User: My target is shikimate kinase from Chromobacterium: MIESVLLLVSGLPGSGKSTLARGMAEALAWPCLDKDDFLEALFDARGIGDAAWRRALSREADSRFLAALQAAPRAVACSWWRHPRGEGGSGTPIGGLARPGRLVLELHCRCPAELAAARFARRVRHPGHLDAQRDPGALSLQLRRAERLGPLGLGQCLILDASVQTDLSGALAWTRDALAAGALADPPRHP

My starting nanobody is: EVQLLESGGGEVQPGGSLRLSCAASGFTFSKWDMSWYRQAPGKQREWVSTIWPDGFPVYAESVKGRFTISRDNAKNTLYLQMSSLRAEDTAVYYCATEVPYRGSRSGKATNYWGQGTLVTVKP

This is the structural model for those sequences.
Amino acid sequence: MIESVLLLVSGLPGSGKSTLARGMAEALAWPCLDKDDFLEALFDARGIGDAAWRRALSREADSRFLAALQAAPRAVACSWWRHPRGEGGSGTPIGGLARPGRLVLELHCRCPAELAAARFARRVRHPGHLDAQRDPGALSLQLRRAERLGPLGLGQCLILDASVQTDLSGALAWTRDALAAGALADPPRHP
Amino acid sequence: EVQLLESGGGEVQPGGSLRLSCAASGFTFSKWDMSWYRQAPGKQREWVSTIWPDGFPVYAESVKGRFTISRDNAKNTLYLQMSSLRAEDTAVYYCATEVPYRGSRSGKATNYWGQGTLVTVKP
């Protein structure tokens, strides 16, 4: 019996995943839970610090974000997720996402690593993120590795191209079909 | 309404050059990044290059050093200068942009695409 639903939105930083997540949440009338909103609230409440401070607040933001997901019967969840096959420890933990009674769906926003890195480097975010201190070469390498890993694979997945469609209708139809079935079949691979 | 109209495609020999243009209207062209994409027969659409309003460019690895993206904000026109063309560059090339919905505070954006222009590099 399905007691809760989690629609994960995955993809590289700079891939457009937050835009997709908000559009889906609005159309479904579900909460949109984005890790960066939790983290930026902590920057506002506790101030901006060095890299160690940012890492500490990021870990606390993960805890608060994941607790909010646990409490929501239905949510769209957007984060830089720790990939199950990833080599590093960065990203939001995934260990509690898949569990009995929860339907997990994934929308993966596929984006070339070079484009994602360029968008990330040129966006303006809360200064607490310390974006100006990041090593661009290290970031590009990290994103290339993450691109090769692809979707998280925690549930059925629809892959969306980096050139996100102007219309959410296909993603919505796919999502609604999965909800009606109560158990997932693989989506069509070619849009 | 947003419109993007590509031109400049055609047939070319390997090693040759073409210059693509994209005429844009229906939005404030000078405020938004612009991109080129391409789609070869039977393949997924792939990103080629993006240029920001200030002229900063980024390229896919497969075209770096051979293609040059540029823009003329006064003429609302995006360009792609292609040189050292190879058979694998054969594709329909699309001009694209992402523009946030009017009034959106969430940063929602919509992709807009042109009709495409065909580039054929003879084998």

Which site are we looking at?

Expert: The site includes a helical stretch of the target carrying Glu114, Leu115, Ala118, Arg119 and Arg122, a loop with Ser163, Val164 and Gln165, and the helix around Thr19. Numbering is sequential along each chain, with no antibody scheme. All structures and outcomes here are computed, so experiments might show something different.

User: What does K108D do in the binder's CDR3?

Expert: The starting design has no reliable placement on the target, so Lys108 has no assignable partners. The change is computed to be unfavorable. The placement stays uncertain with aspartate, and the start remains the running best.

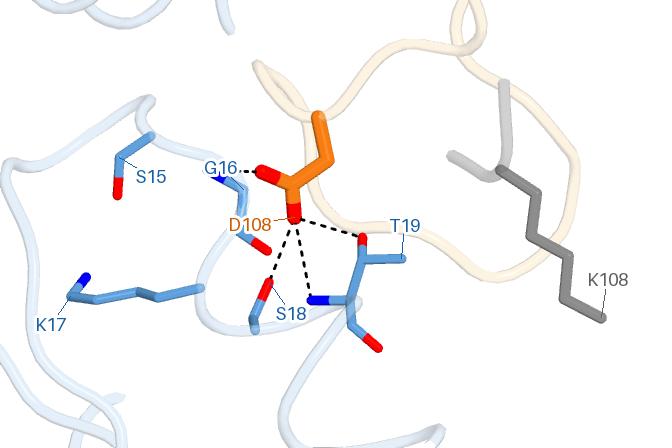
K108D near target Ser15 to Thr19, with the old side chain overlaid in gray, the new one in orange and target residues in blue. Each close-up shows one of several predicted models, with close polar atoms joined by dashes; the text counts only contacts that most of the models share.

User: And D54Q, in CDR2?

Expert: Binder Asp54 likewise has no known partners. Predicted affinity is lower with glutamine. This candidate also lacks a dependable pose, so contacts cannot explain the loss.

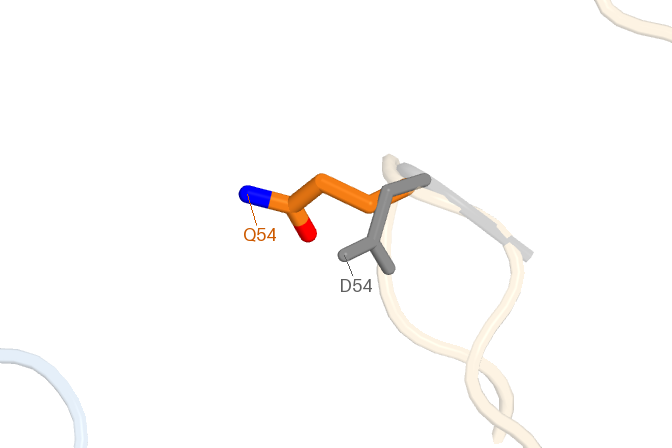
D54Q in overlay, with no target residue close enough to draw.

User: What about A109Y?

Expert: What Ala109 of CDR3 touches is unresolved. Tyrosine is disfavored by the calculation. It adds much bulk, but with no settled pose there is no telling whether crowding is the cause.

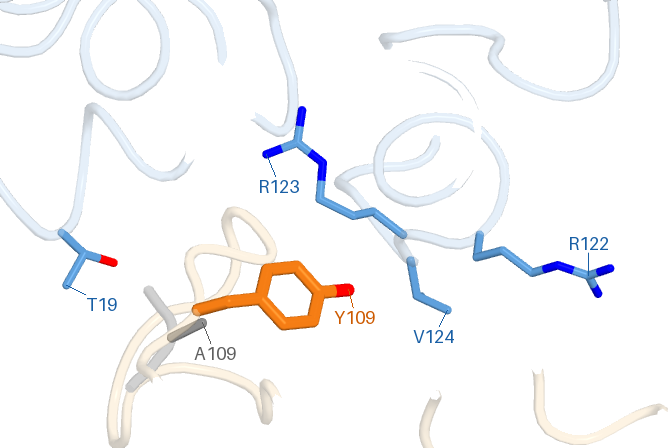
A109Y in overlay, with target Thr19, Arg122, Arg123 and Val124.

User: How does T50E fare?

Expert: Thr50 lies in CDR2, its contacts undefined. The predicted effect is negative. The added charge leaves the binder's position as uncertain as before.

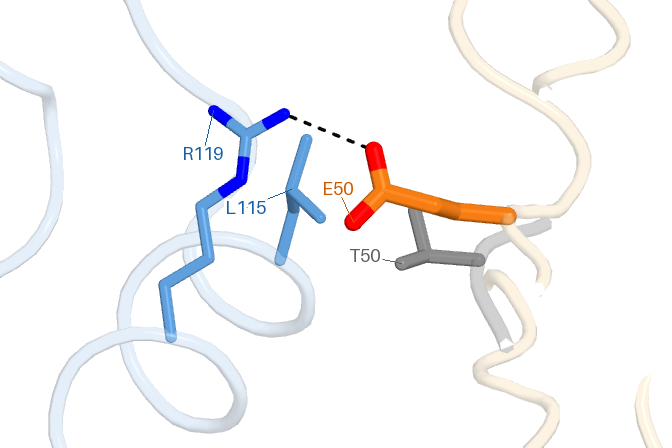
T50E with target Leu115 and Arg119.

User: What happens with E98W?

Expert: This replaces Glu98 of CDR3, whose partners are unknown, with a large aromatic residue. The candidate is a poorer predicted binder, and it offers no trustworthy interface to interpret.

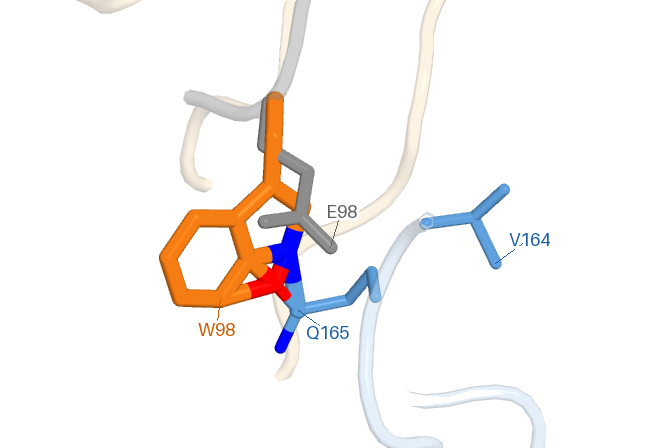
E98W in overlay, with target Val164 and Gln165.

User: And N111Y, in the same loop?

Expert: Binder Asn111 cannot be placed against the target in the starting design. The change is computed to be unfavorable, and the tyrosine cannot be placed either.

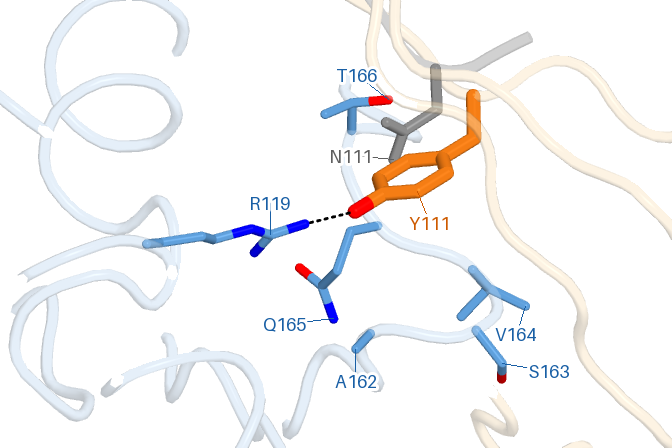
N111Y with target Arg119 and Ala162 to Thr166.

User: What does D54Y give?

Expert: Binder Asp54, still without defined contacts, becomes aromatic. Predicted affinity is lower than for the start, and no clear binding mode appears.

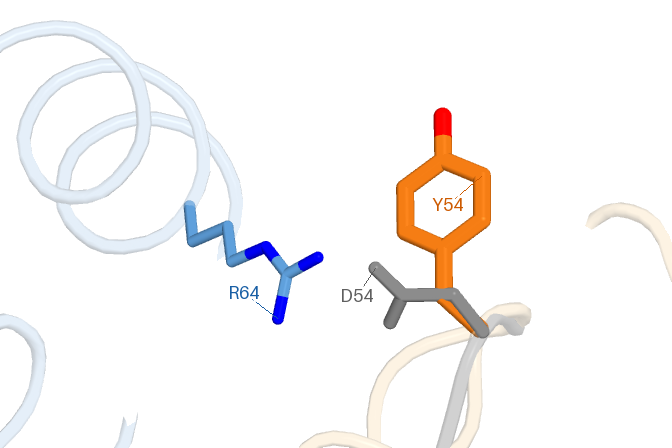
D54Y in overlay, with target Arg64.

User: And D54S?

Expert: The same aspartate becomes small and polar. The predicted effect is negative, with the pose again unresolved. Glutamine, tyrosine and serine differ in size but all remove a negative charge, which suggests that the charge matters near this arginine-rich site.

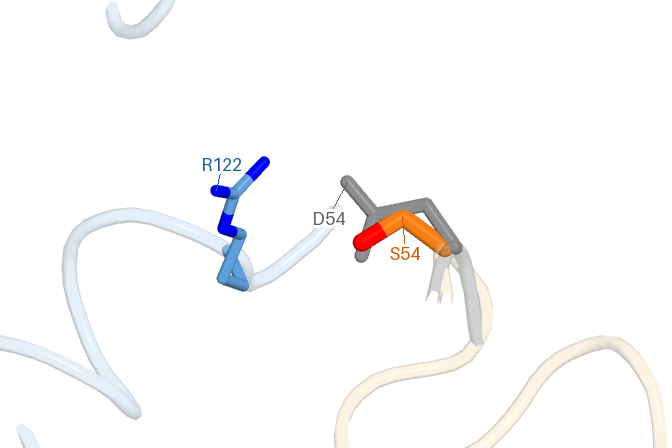
D54S in overlay, with target Arg122.

User: What about K108L?

Expert: The running best is still the start, where binder Lys108 has no assignable contacts. Leucine is favored by the calculation and is carried forward. The binder now takes a defined pose, with Leu108 against target Leu20, Thr166 and Leu168. A nonpolar side chain probably suits this patch better than either lysine or aspartate.

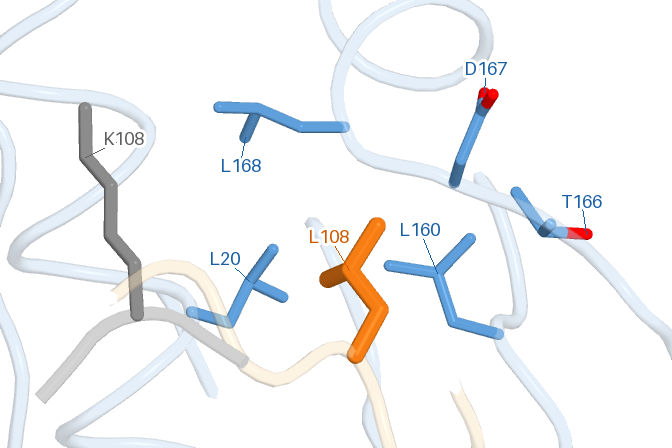
K108L in overlay, with target Leu20, Leu160 and Thr166 to Leu168.

User: How does D33E do, in CDR1?

Expert: Binder Asp33 makes no consistent contact with the target. Predicted affinity is higher with glutamate, and this candidate becomes the running best. Glu33 forms a salt bridge with target Arg119. The charge is the same, so the extra methylene probably supplies the reach that aspartate lacks.

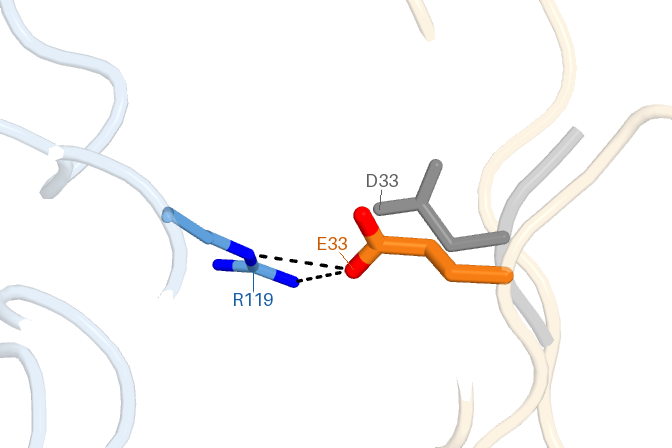
D33E with target Arg119.

User: What does V58I do?

Expert: Val58 of CDR2 rests against target Glu114 and Ala118. The change is computed to be strongly unfavorable. Ile58 touches target Leu115 and Ala118 instead, and binder Lys64 is no longer near target Arg144. Separating those like charges ought to help, so the loss may reflect a snug fit disturbed by one extra carbon.

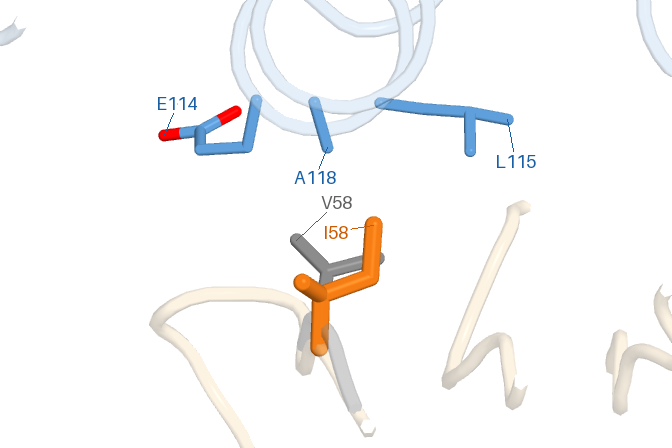
V58I with target Glu114, Leu115 and Ala118.

User: And V58K?

Expert: The running best still has Val58 against target Glu114 and Ala118. With lysine it is a far poorer predicted binder. Although lysine could in principle pair with that glutamate, the defined pose disappears. A long, charged side chain probably cannot fit where valine does.

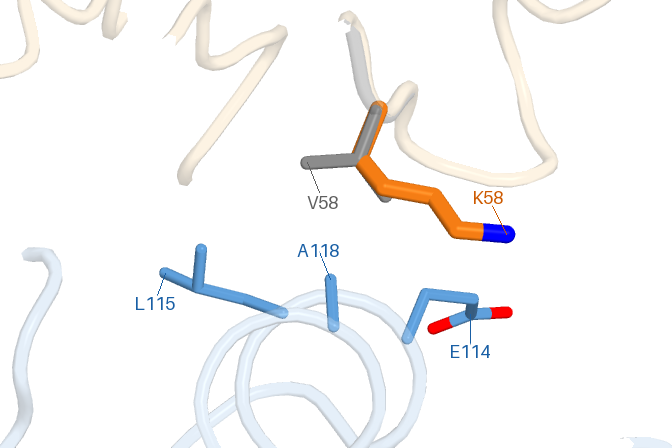
V58K laid onto the earlier pose, with target Glu114, Leu115 and Ala118.

User: What about E98A?

Expert: Binder Glu98 only grazes target Arg119. The predicted effect is positive, and the change joins K108L/D33E in the running best. Ala98 has no persistent target contact, so contacts do not explain the gain. A small residue may suit the base of CDR3, which would fit the tryptophan result, though that comes from the starting background.

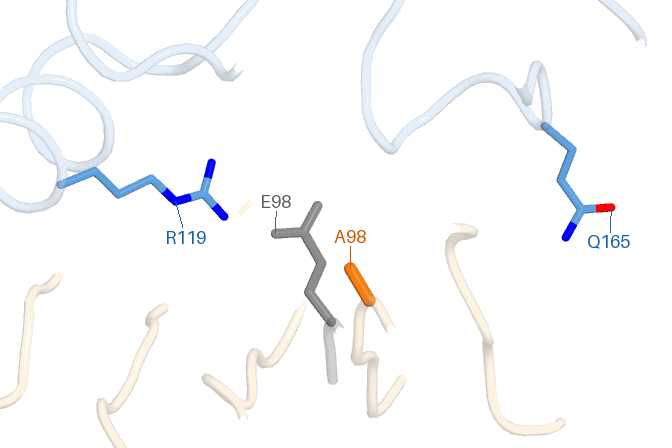
E98A with target Arg119 and Gln165.

User: How does W32V fare?

Expert: Trp32 of CDR1 has no lasting contact with the target. This candidate is a better predicted binder and becomes the running best. Val32 has no regular partner either, and binder Leu108 loses its contact with target Leu168. Any benefit is presumably indirect, perhaps through how the loops sit together.

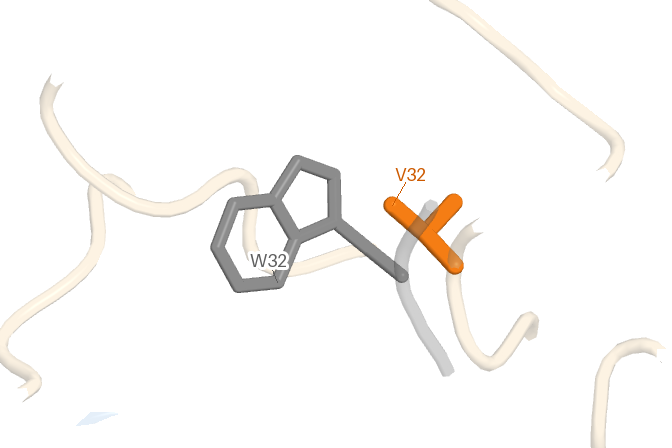
W32V, with no target residue close enough to draw.

User: What happens with V58M?

Expert: Binder Val58 lies against Glu114 and Ala118 on the target helix. Methionine is heavily disfavored by the calculation, and the binder can no longer be placed reliably. Isoleucine, lysine and methionine are all larger than valine, so size is a likelier shared problem than charge.

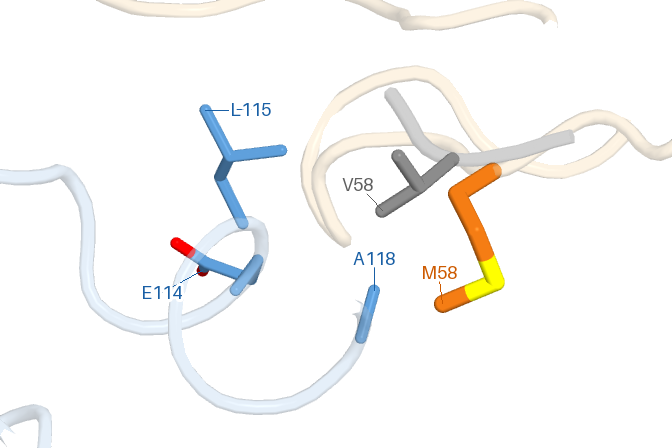
V58M with target Glu114, Leu115 and Ala118.

User: And N111R?

Expert: In the running best, Asn111 sits against target Val164 and Gln165 and hydrogen bonds to the latter's backbone. Predicted affinity is much lower with arginine. Arg111 still touches target Val164, but it bonds to the backbone of target Ser163 instead and comes near target Arg119. Charge repulsion and the lost Gln165 contacts probably both contribute.

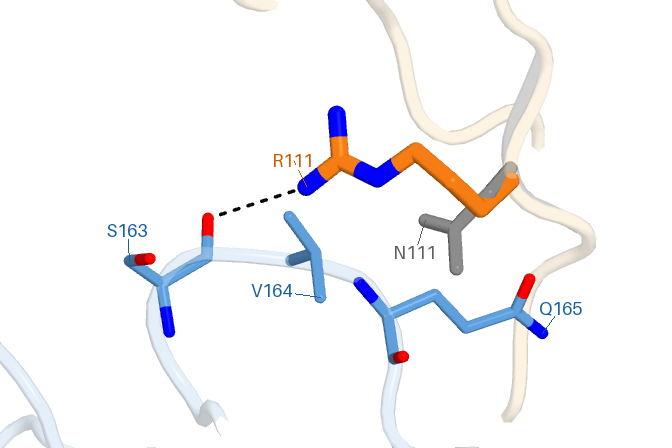
N111R with target Ser163, Val164 and Gln165.

User: What does Y59K do?

Expert: Tyr59 of CDR2 just brushes target Glu114. The predicted effect is about neutral, so the running best keeps tyrosine. Lys59 makes similarly slight contact and forms no salt bridge, which suggests that this position is peripheral.

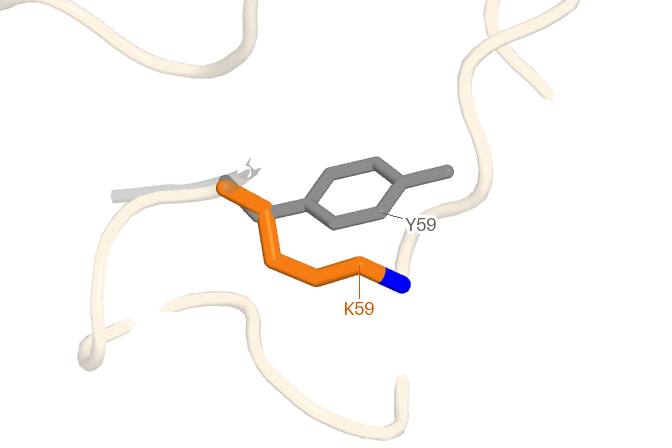
Y59K, with no target residue close enough to draw.

User: Which design is best overall?

Expert: The one carrying W32V/D33E/E98A/K108L, a far better predicted binder than the start, with a confidently modelled interface. Its sequence is: EVQLLESGGGEVQPGGSLRLSCAASGFTFSKVEMSWYRQAPGKQREWVSTIWPDGFPVYAESVKGRFTISRDNAKNTLYLQMSSLRAEDTAVYYCATAVPYRGSRSGLATNYWGQGTLVTVKP

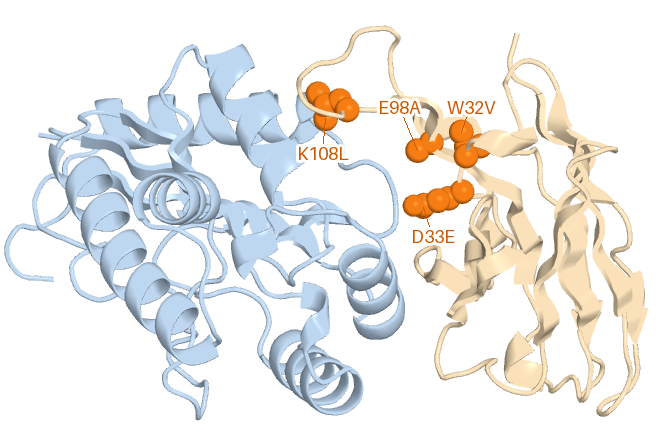
The whole final complex, with the target in pale blue, the binder in pale orange and the changed side chains as orange spheres.

User: What does this target want from a binder?

Expert: The predictions favor acidic residues facing the target's arginines: Glu33 to reach Arg119, and Asp54 to pair with Arg122. Aromatic and compact side chains cover the same helix. Binder Trp52 lies on target Ala118, Arg119 and Arg122, binder Phe56 on Arg122, and binder Trp47 and Thr50 on Leu115. At binder position 58, valine is strongly preferred to each larger residue tried.

Along the target loop, the modelled interface combines packing with backbone hydrogen bonds. Binder Tyr37 bonds to target Ser163, binder Ala109 and Asn111 bond to target Gln165, and binder Trp113 covers target Val164. Binder position 108 favors nonpolar leucine, which lies against target Thr19 in the final design. Away from steady contact, the smaller Val32 and Ala98 are preferred in the binder.

The predictions argue against enlarging binder Val58, removing the charge of Asp54, putting a charge at 108, or replacing Asn111 with a bulky or positive side chain.